The starting design was an 80-residue helical minibinder, set against an acyl-CoA thioesterase from Oceanospirillaceae. All the structures and binding effects described here were computed, and none was measured.

Target sequence: MGQEILERFPVRLEIPIAWGEMDAFQHVNNLVYLRWFESARMAYFEACDYVAIKDEEGVGPILRDSRIRYRIPLTFPGNVISATRVTRIEQDRFVMEHIVYSVEHQAVAAEGEAVVVCVNYKAGGKAEIPERYRQFMLNNEPMTPELFD

Starting binder sequence: SALEILEKALEFGGSPEDVVEMKEILEEKAKEFIKKNPKFRKFIEEEVEEVKKEAKELVKEGDYLGAISIINGMINLVEN

Backbone model:
């Protein structure tokens, strides 16, 4: 089945592939995979209560970069599971792993990594990861992230 | 545009010329952001220099897509 890898990810979103996401090469456009990564990342931030923390502490997460490797070209119709987890926690940033799992192929179709930096919007600079983010990550990650604080 | 360069690089791996163009876009967008948000000047200047340094190392390794990707991330940061 191949779905055992999904157990490593506390956030998983099932997303139907849209017809309009295919490009002239008759496969899902490569940029769409990055949007699927983004959806899972935003769901992770929502689970961390990022809106309330930004309102209360002035600190929010900002994507610094992301990287992707494509394994399987996908087509409409079908479903993917976009999944993400935190693999590394530093003082003012954390690293997330992303996968896009194809339900039809029963396999990982793409994988990637994102660096997220915490910023203080009131002071205008990097901020320490809010304790509530850190606690959510440590309490909910099936595999303990590497700690470099 | 930065998005067009990224899209091409995701399909074809990118080139040193693409990295140069991405750096130019980043410098332009960072200057615009700082004008509108002067309290972030130090943070943006420091992060742009770090991104350029990291991109330079990735280019030395032949990883043009990696360099384009981190520069694009910083461009998105200063556009939002």
């Amino acid at each position: 089945m191949g779905q055992e890898i999904l157990e490593r990810f506390p956030v998983r979103l099932e997303i139907p592939i849209a017809w309009g996401e295919m490009d002239a090469f008759q496969h899902v456009n490569n940029l769409v995979y990055l949007r699927w990564f983004e959806s899972a990342r935003m769901a992770y931030f929502e689970a961390c209560d990022y809106v309330a923390i930004k309102d209360e502490e002035g600190v929010g997460p900002i994507l610094r970069d992301s990287r992707i490797r494509y394994r399987i070209p996908l087509t409409f119709p079908g479903n993917v599971i976009s999944a993400t987890r935190v693999t590394r926690i530093e003082q003012d940033r954390f690293v997330m792993e992303h996968i896009v799992y194809s339900v039809e192929h029963q396999a990982v179709a793409a994988e990637g990594e994102a660096v997220v930096v915490c910023v203080n919007y009131k002071a205008g600079g990097k901020a320490e990861i809010p304790e509530r983010y850190r606690q959510f990550m440590l309490n909910n990650e099936p595999m303990t992230p590497e700690l470099f604080d | 545009s930065a998005l067009e360069i990224l899209e091409k690089a995701l399909e074809f791996g990118g080139s040193p010329e693409d990295v140069v163009e991405m750096k130019e876009i980043l410098e332009e967008k960072a200057k615009e952001f700082i004008k509108k948000n002067p309290k972030f000047r130090k943070f943006i200047e420091e992060e742009v220099e770090e991104v350029k340094k990291e991109a330079k190392e990735l280019v030395k390794e032949g990883d043009y897509l990696g360099a384009i990707s981190i520069i694009n991330g910083m461009i998105n940061l200063v556009e939002n």

The binder's helix 1 leaned on the target's N30, L31 and Y70. Helix 3 laid two phenylalanines against the target's stretch from V119 to K126, then paired glutamates with its R64, R93 and K126. Helix 4 ran along the target strand carrying I62 and D65.

The first mutation, G66E, replaced a helix 4 glycine that only grazed the target's R67. Relative to the starting design, the predicted interaction was neither stronger nor weaker. The glutamate also just grazed R67, while the binder's D63 lost its salt bridge to that arginine. Placing opposite charges near each other does not guarantee that they pair, and G66 stayed.

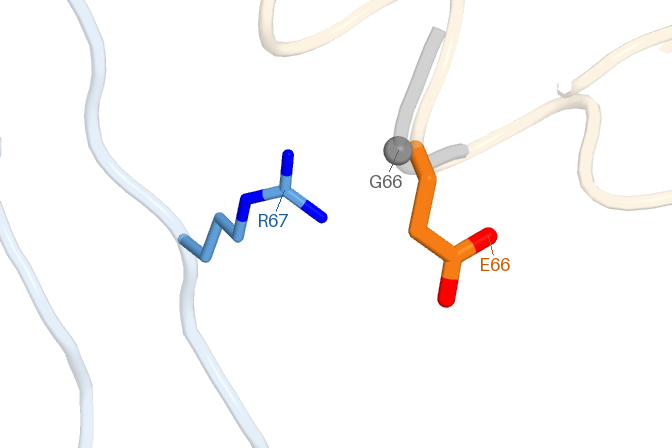
G66E beside the target's R67, with the old side chain in gray, the new one in orange and target residues in blue. These views use one predicted model apiece and draw its polar contacts as dashes; some don't hold up in repeat predictions, and the text doesn't count them.

K39H changed a helix 3 lysine that hydrogen-bonded to the backbone of the target's Y121 and K122. This variant was expected to bind about as strongly, and was not kept. Histidine retained the bond to Y121, and the binder's E50 gained a salt bridge with the target's R64, so small losses and gains may have cancelled.

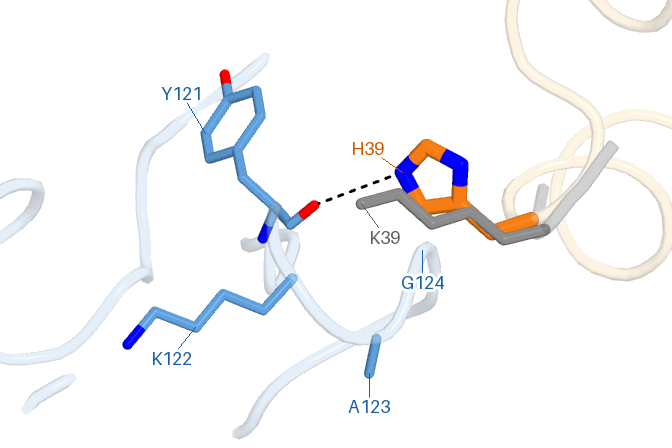
K39H with the target's Y121, K122, A123 and G124.

L77K put a lysine in place of the helix 4 leucine resting on the target's I62. Predicted affinity fell sharply, and the binder could no longer be placed reliably. Pushing a charge into a hydrophobic contact is a likely cause, since charged groups are costly to remove from water. L77 stayed.

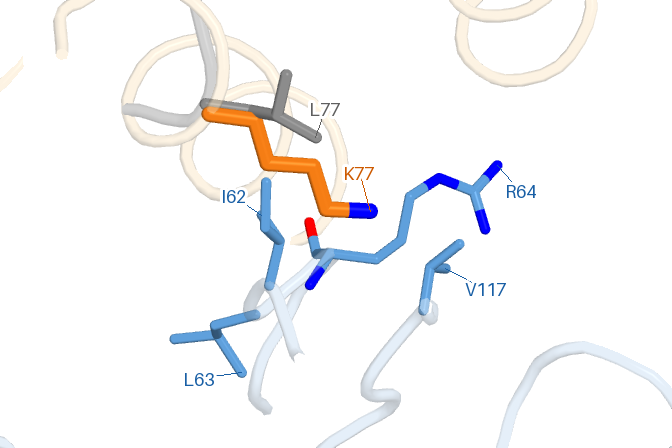
L77K laid onto the earlier design's pose, near the target's I62, L63, R64 and V117.

F40S swapped a helix 3 phenylalanine, which lay against the target's Y121 and G124, for a small polar serine. Modelled binding deteriorated badly, so the mutation was dropped. No dependable arrangement of the complex emerged, suggesting that the ring helped anchor the binder.

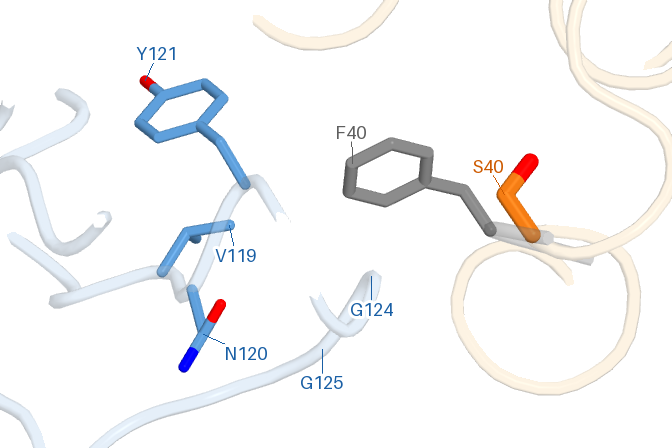
F40S laid onto the earlier design's pose, near the target's V119, Y121, G124 and G125.

E11H changed a helix 1 glutamate that sat close to another negative charge, the target's D23. Compared with the starting design, still the best design so far, the computed interaction was about equally strong. Histidine hydrogen-bonded to D23 and touched the target's F25, but these contacts apparently added little.

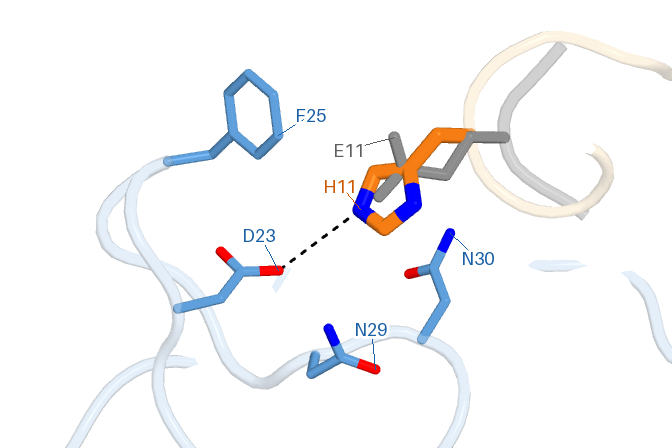
E11H with the target's D23, F25, N29 and N30.

E11Q neutralized the same glutamate beside the target's D23 while keeping its shape. The variant was predicted to bind about as strongly as the starting design. Glutamine settled against the target's F25, and the repulsion it removed had probably been mild.

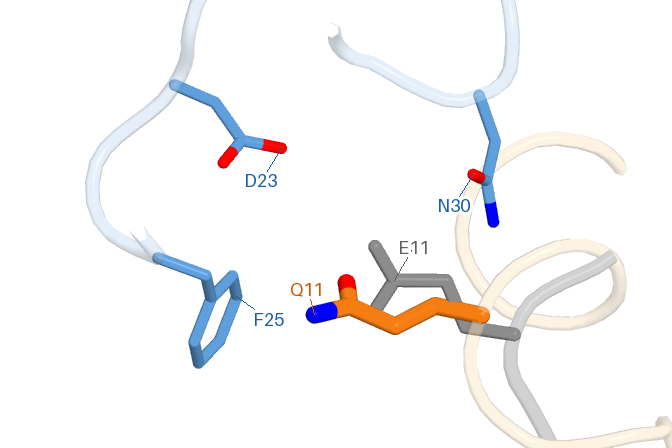
E11Q with the target's D23, F25 and N30.

E11M exchanged that charge near the target's D23 for a flexible hydrophobic side chain. It left predicted affinity essentially as it was. Methionine also reached the target's F25. With three different chemistries faring alike, this position seemed to matter little, and E11 was retained.

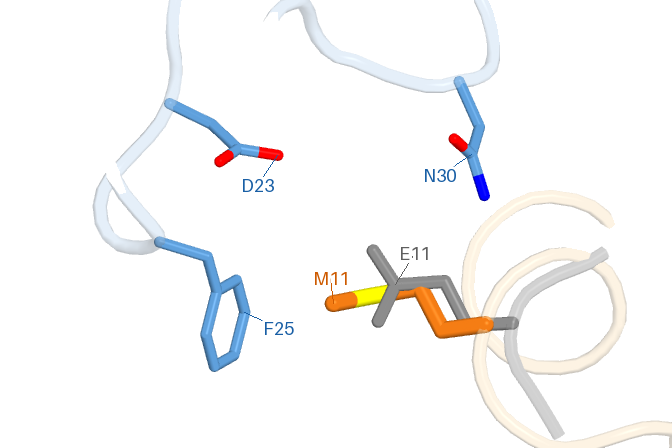
E11M with the target's D23, F25 and N30.

F40Q replaced the ring lying on the target's Y121 and G124 with glutamine, a longer polar residue than serine. Computed binding dropped steeply. The binder's placement became uncertain, so extra length seemed no substitute for the ring, and the mutation was discarded.

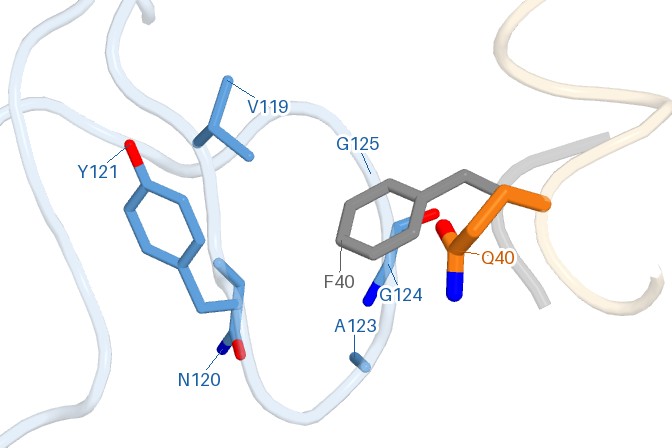
F40Q laid onto the earlier design's pose, near the target's V119, Y121, G124 and G125.

F40V put a compact, hydrophobic valine at the same contact with the target's Y121 and G124. Relative to the best design so far, it made the predicted interaction much weaker and was set aside. Again there was no trustworthy pose, which suggests that hydrophobic character alone was not enough.

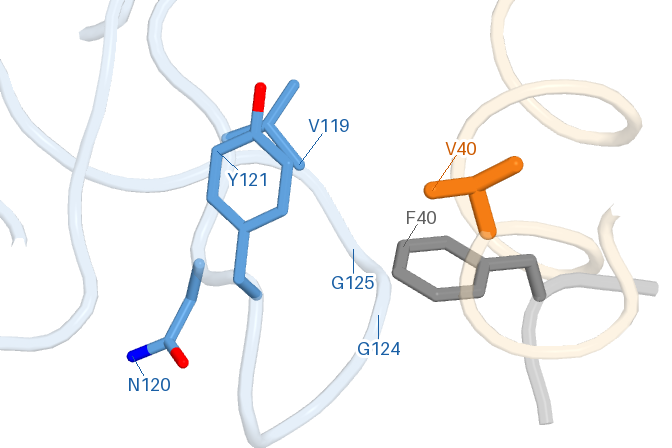
F40V with the target's V119, Y121, G124 and G125.

F40W traded the phenylalanine on the target's Y121 and G124 for tryptophan. This variant was predicted to bind far more strongly and became the best design so far. W40 kept both contacts and extended to the target's V119 and G125. Elsewhere, the binder's F43 reached the target's I62 and its M74 reached R64, although its E7 lost a hydrogen bond to N29. Glycines leave backbone exposed for a flat ring to lie on, which may explain why tryptophan beat phenylalanine while serine, glutamine and valine fell far short.

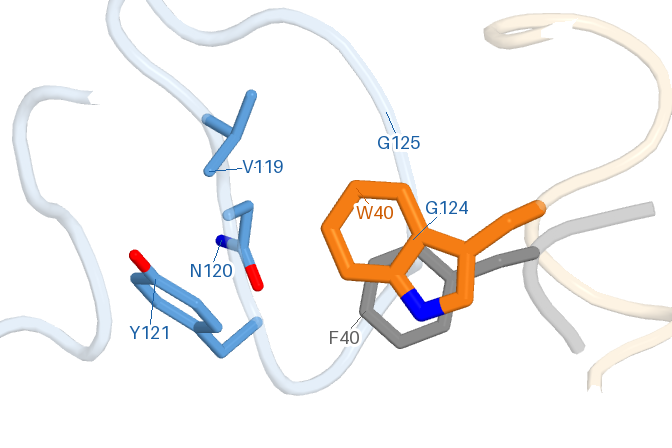
F40W with the target's V119, Y121, G124 and G125.

With W40 carried forward, F43E changed the ring one turn along helix 3, which touched the target's I62, V117, V119, G125 and K126. Predicted affinity weakened, and F43 stayed. The binder adopted a different pose, with E43 forming a salt bridge to the target's R35. The original, largely nonpolar patch was presumably a poor home for a charge.

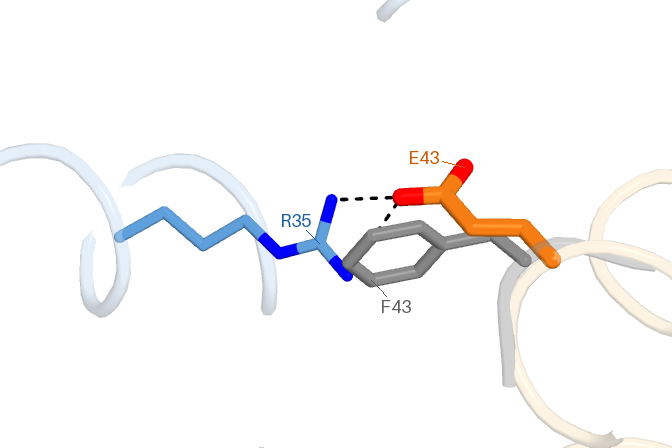
F43E near the target's R35, with the old binder laid onto the new pose.

V51Y enlarged a helix 3 valine that sat against the target's R64. Modelled binding deteriorated greatly, and the mutation was rejected. Tyrosine kept that contact and hydrogen-bonded to the R64 backbone, and the binder's E7 and E11 gained hydrogen bonds to the target's N29 and N30. However, the binder's F43 came away from I62 and V117, and its K39 from G124. The added bulk may have pried helix 3 off more valuable contacts.

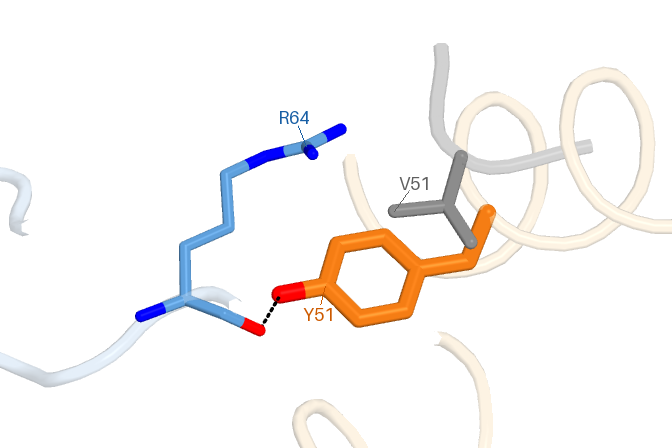
V51Y beside the target's R64.

I75V trimmed a helix 4 isoleucine that had no consistent contact with the target. Against the best design so far, the computed interaction was neither stronger nor weaker. Valine made no lasting contact either, which probably explains the result, though the binder's E11 again sat near the target's D23. I75 was retained.

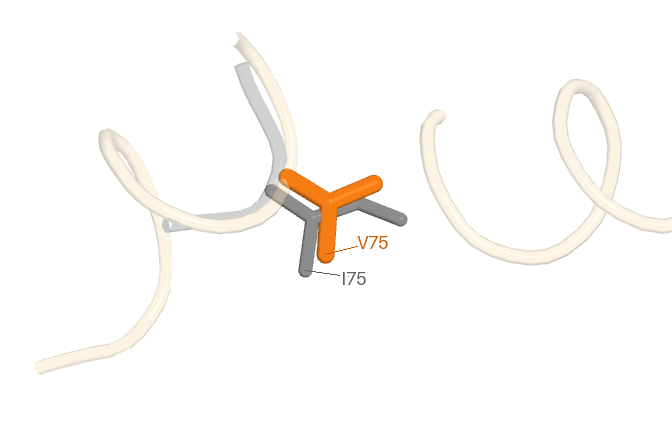
I75V, with no target residue close enough to be drawn.

S69Q lengthened a helix 4 serine that rested on the target's R67. The variant was expected to bind more strongly, and it became the best design so far. Glutamine kept the R67 contact and added a hydrogen bond to the backbone of the target's I68. Its longer side chain likely reached a polar group on the strand that serine could not.

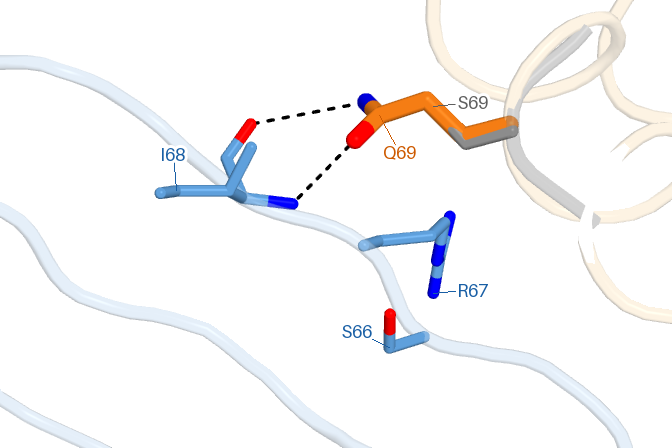
S69Q with the target's S66, R67 and I68.

In the design carrying W40 and Q69, V51W put tryptophan in place of the valine touching the target's R64. Predicted affinity fell a long way, so V51 stayed. Tryptophan contacted the target's R64 and D65, and the binder's E7 regained its bond to N29. But the binder's E47 and M74 lost their packing against R64, and M74 also lost its backbone hydrogen bond to it. As with tyrosine, a large ring here seemed to disrupt its neighbors.

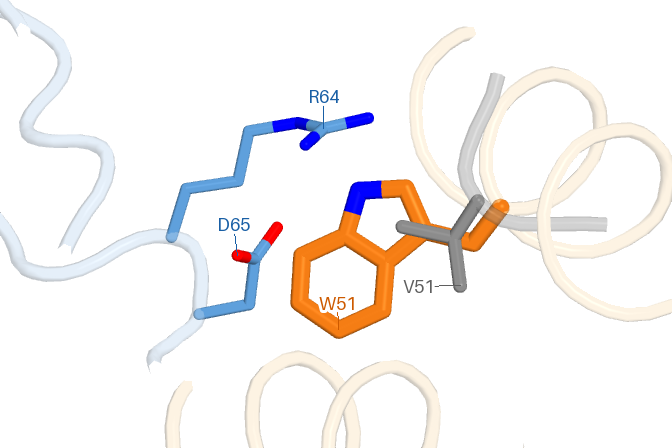
V51W with the target's R64 and D65.

E47R reversed the charge of a helix 3 glutamate that formed salt bridges with the target's R64, R93 and K126. Computed binding became far worse, and E47 was kept. No reliable pose was found, most likely because an arginine facing that positive cluster turned attraction into repulsion.

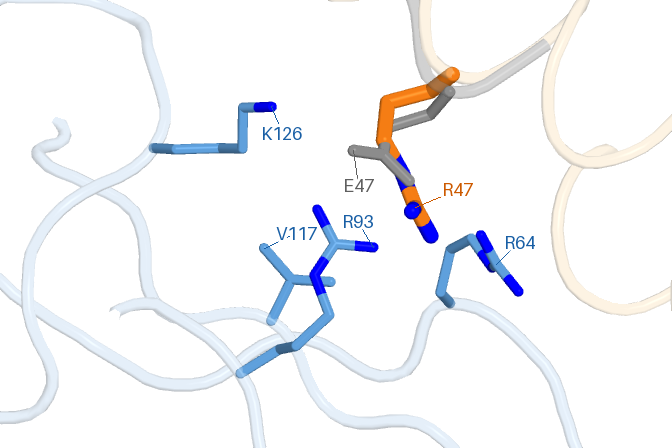
E47R laid onto the earlier design's pose, near the target's R64, R93, V117 and K126.

Q69A shortened the glutamine that touched the target's R67 and bonded to its I68 backbone. Relative to the best design so far, the modelled interaction was much weaker, so Q69 stayed. Alanine still touched R67, but the hydrogen bond was gone and the binder's W40 lost contact with the target's G125. This supports a role for the bond, though serine had lacked it too, so the bond alone may not explain so large a drop.

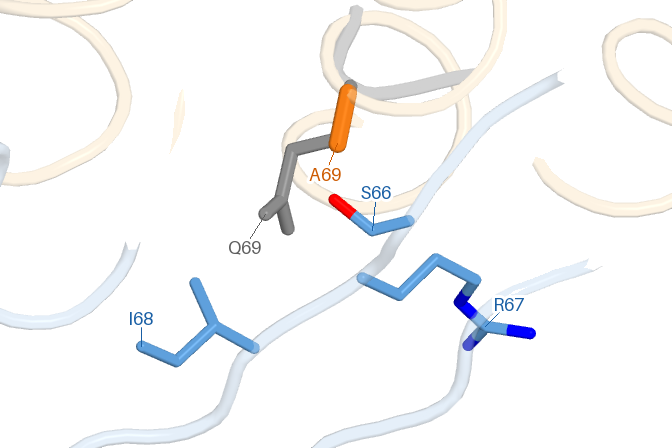
Q69A with the target's S66, R67 and I68.

L10N put a polar asparagine in place of a helix 1 leucine nestled against the target's N30 and Y70. The variant was predicted to bind about as strongly, and was not adopted. Asparagine only brushed those residues, and the binder's E7 lost contact with the target's L31, suggesting that this part of helix 1 contributed little.

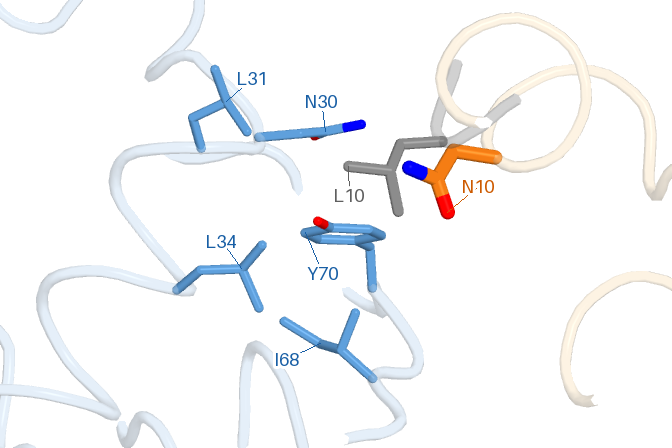
L10N with the target's N30, L31, L34, I68 and Y70.

The best design overall carried F40W and S69Q. It had a confidently modelled interface and was predicted to bind far better than the starting design.

Final binder sequence: SALEILEKALEFGGSPEDVVEMKEILEEKAKEFIKKNPKWRKFIEEEVEEVKKEAKELVKEGDYLGAIQIINGMINLVEN

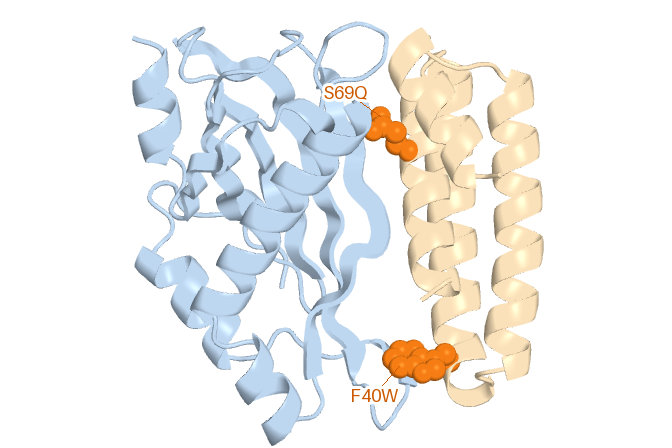
The whole final complex, with the target in pale blue, the binder in pale orange and the side chains changed by F40W and S69Q as orange spheres.

For this target, the predictions favor a binder whose interface is carried by helices 3 and 4. They favor a broad aromatic ring at binder position 40, with tryptophan the best tried, over the target's V119, Y121, G124 and G125. They also favor hydrophobic side chains at 43 and 77 around the target's I62, a negative charge at 47 facing its R64, R93 and K126, and a glutamine at 69 to reach its I68 backbone. Binder position 51 did best as a compact valine, while positions 10, 11, 39, 66 and 75 tolerated the changes tried without benefit. The changes to avoid are smaller, nonaromatic residues at 40, charges in the hydrophobic contacts at 43 and 77, a positive charge at 47, alanine at 69, and bulky rings at 51, even when those rings make new contacts of their own.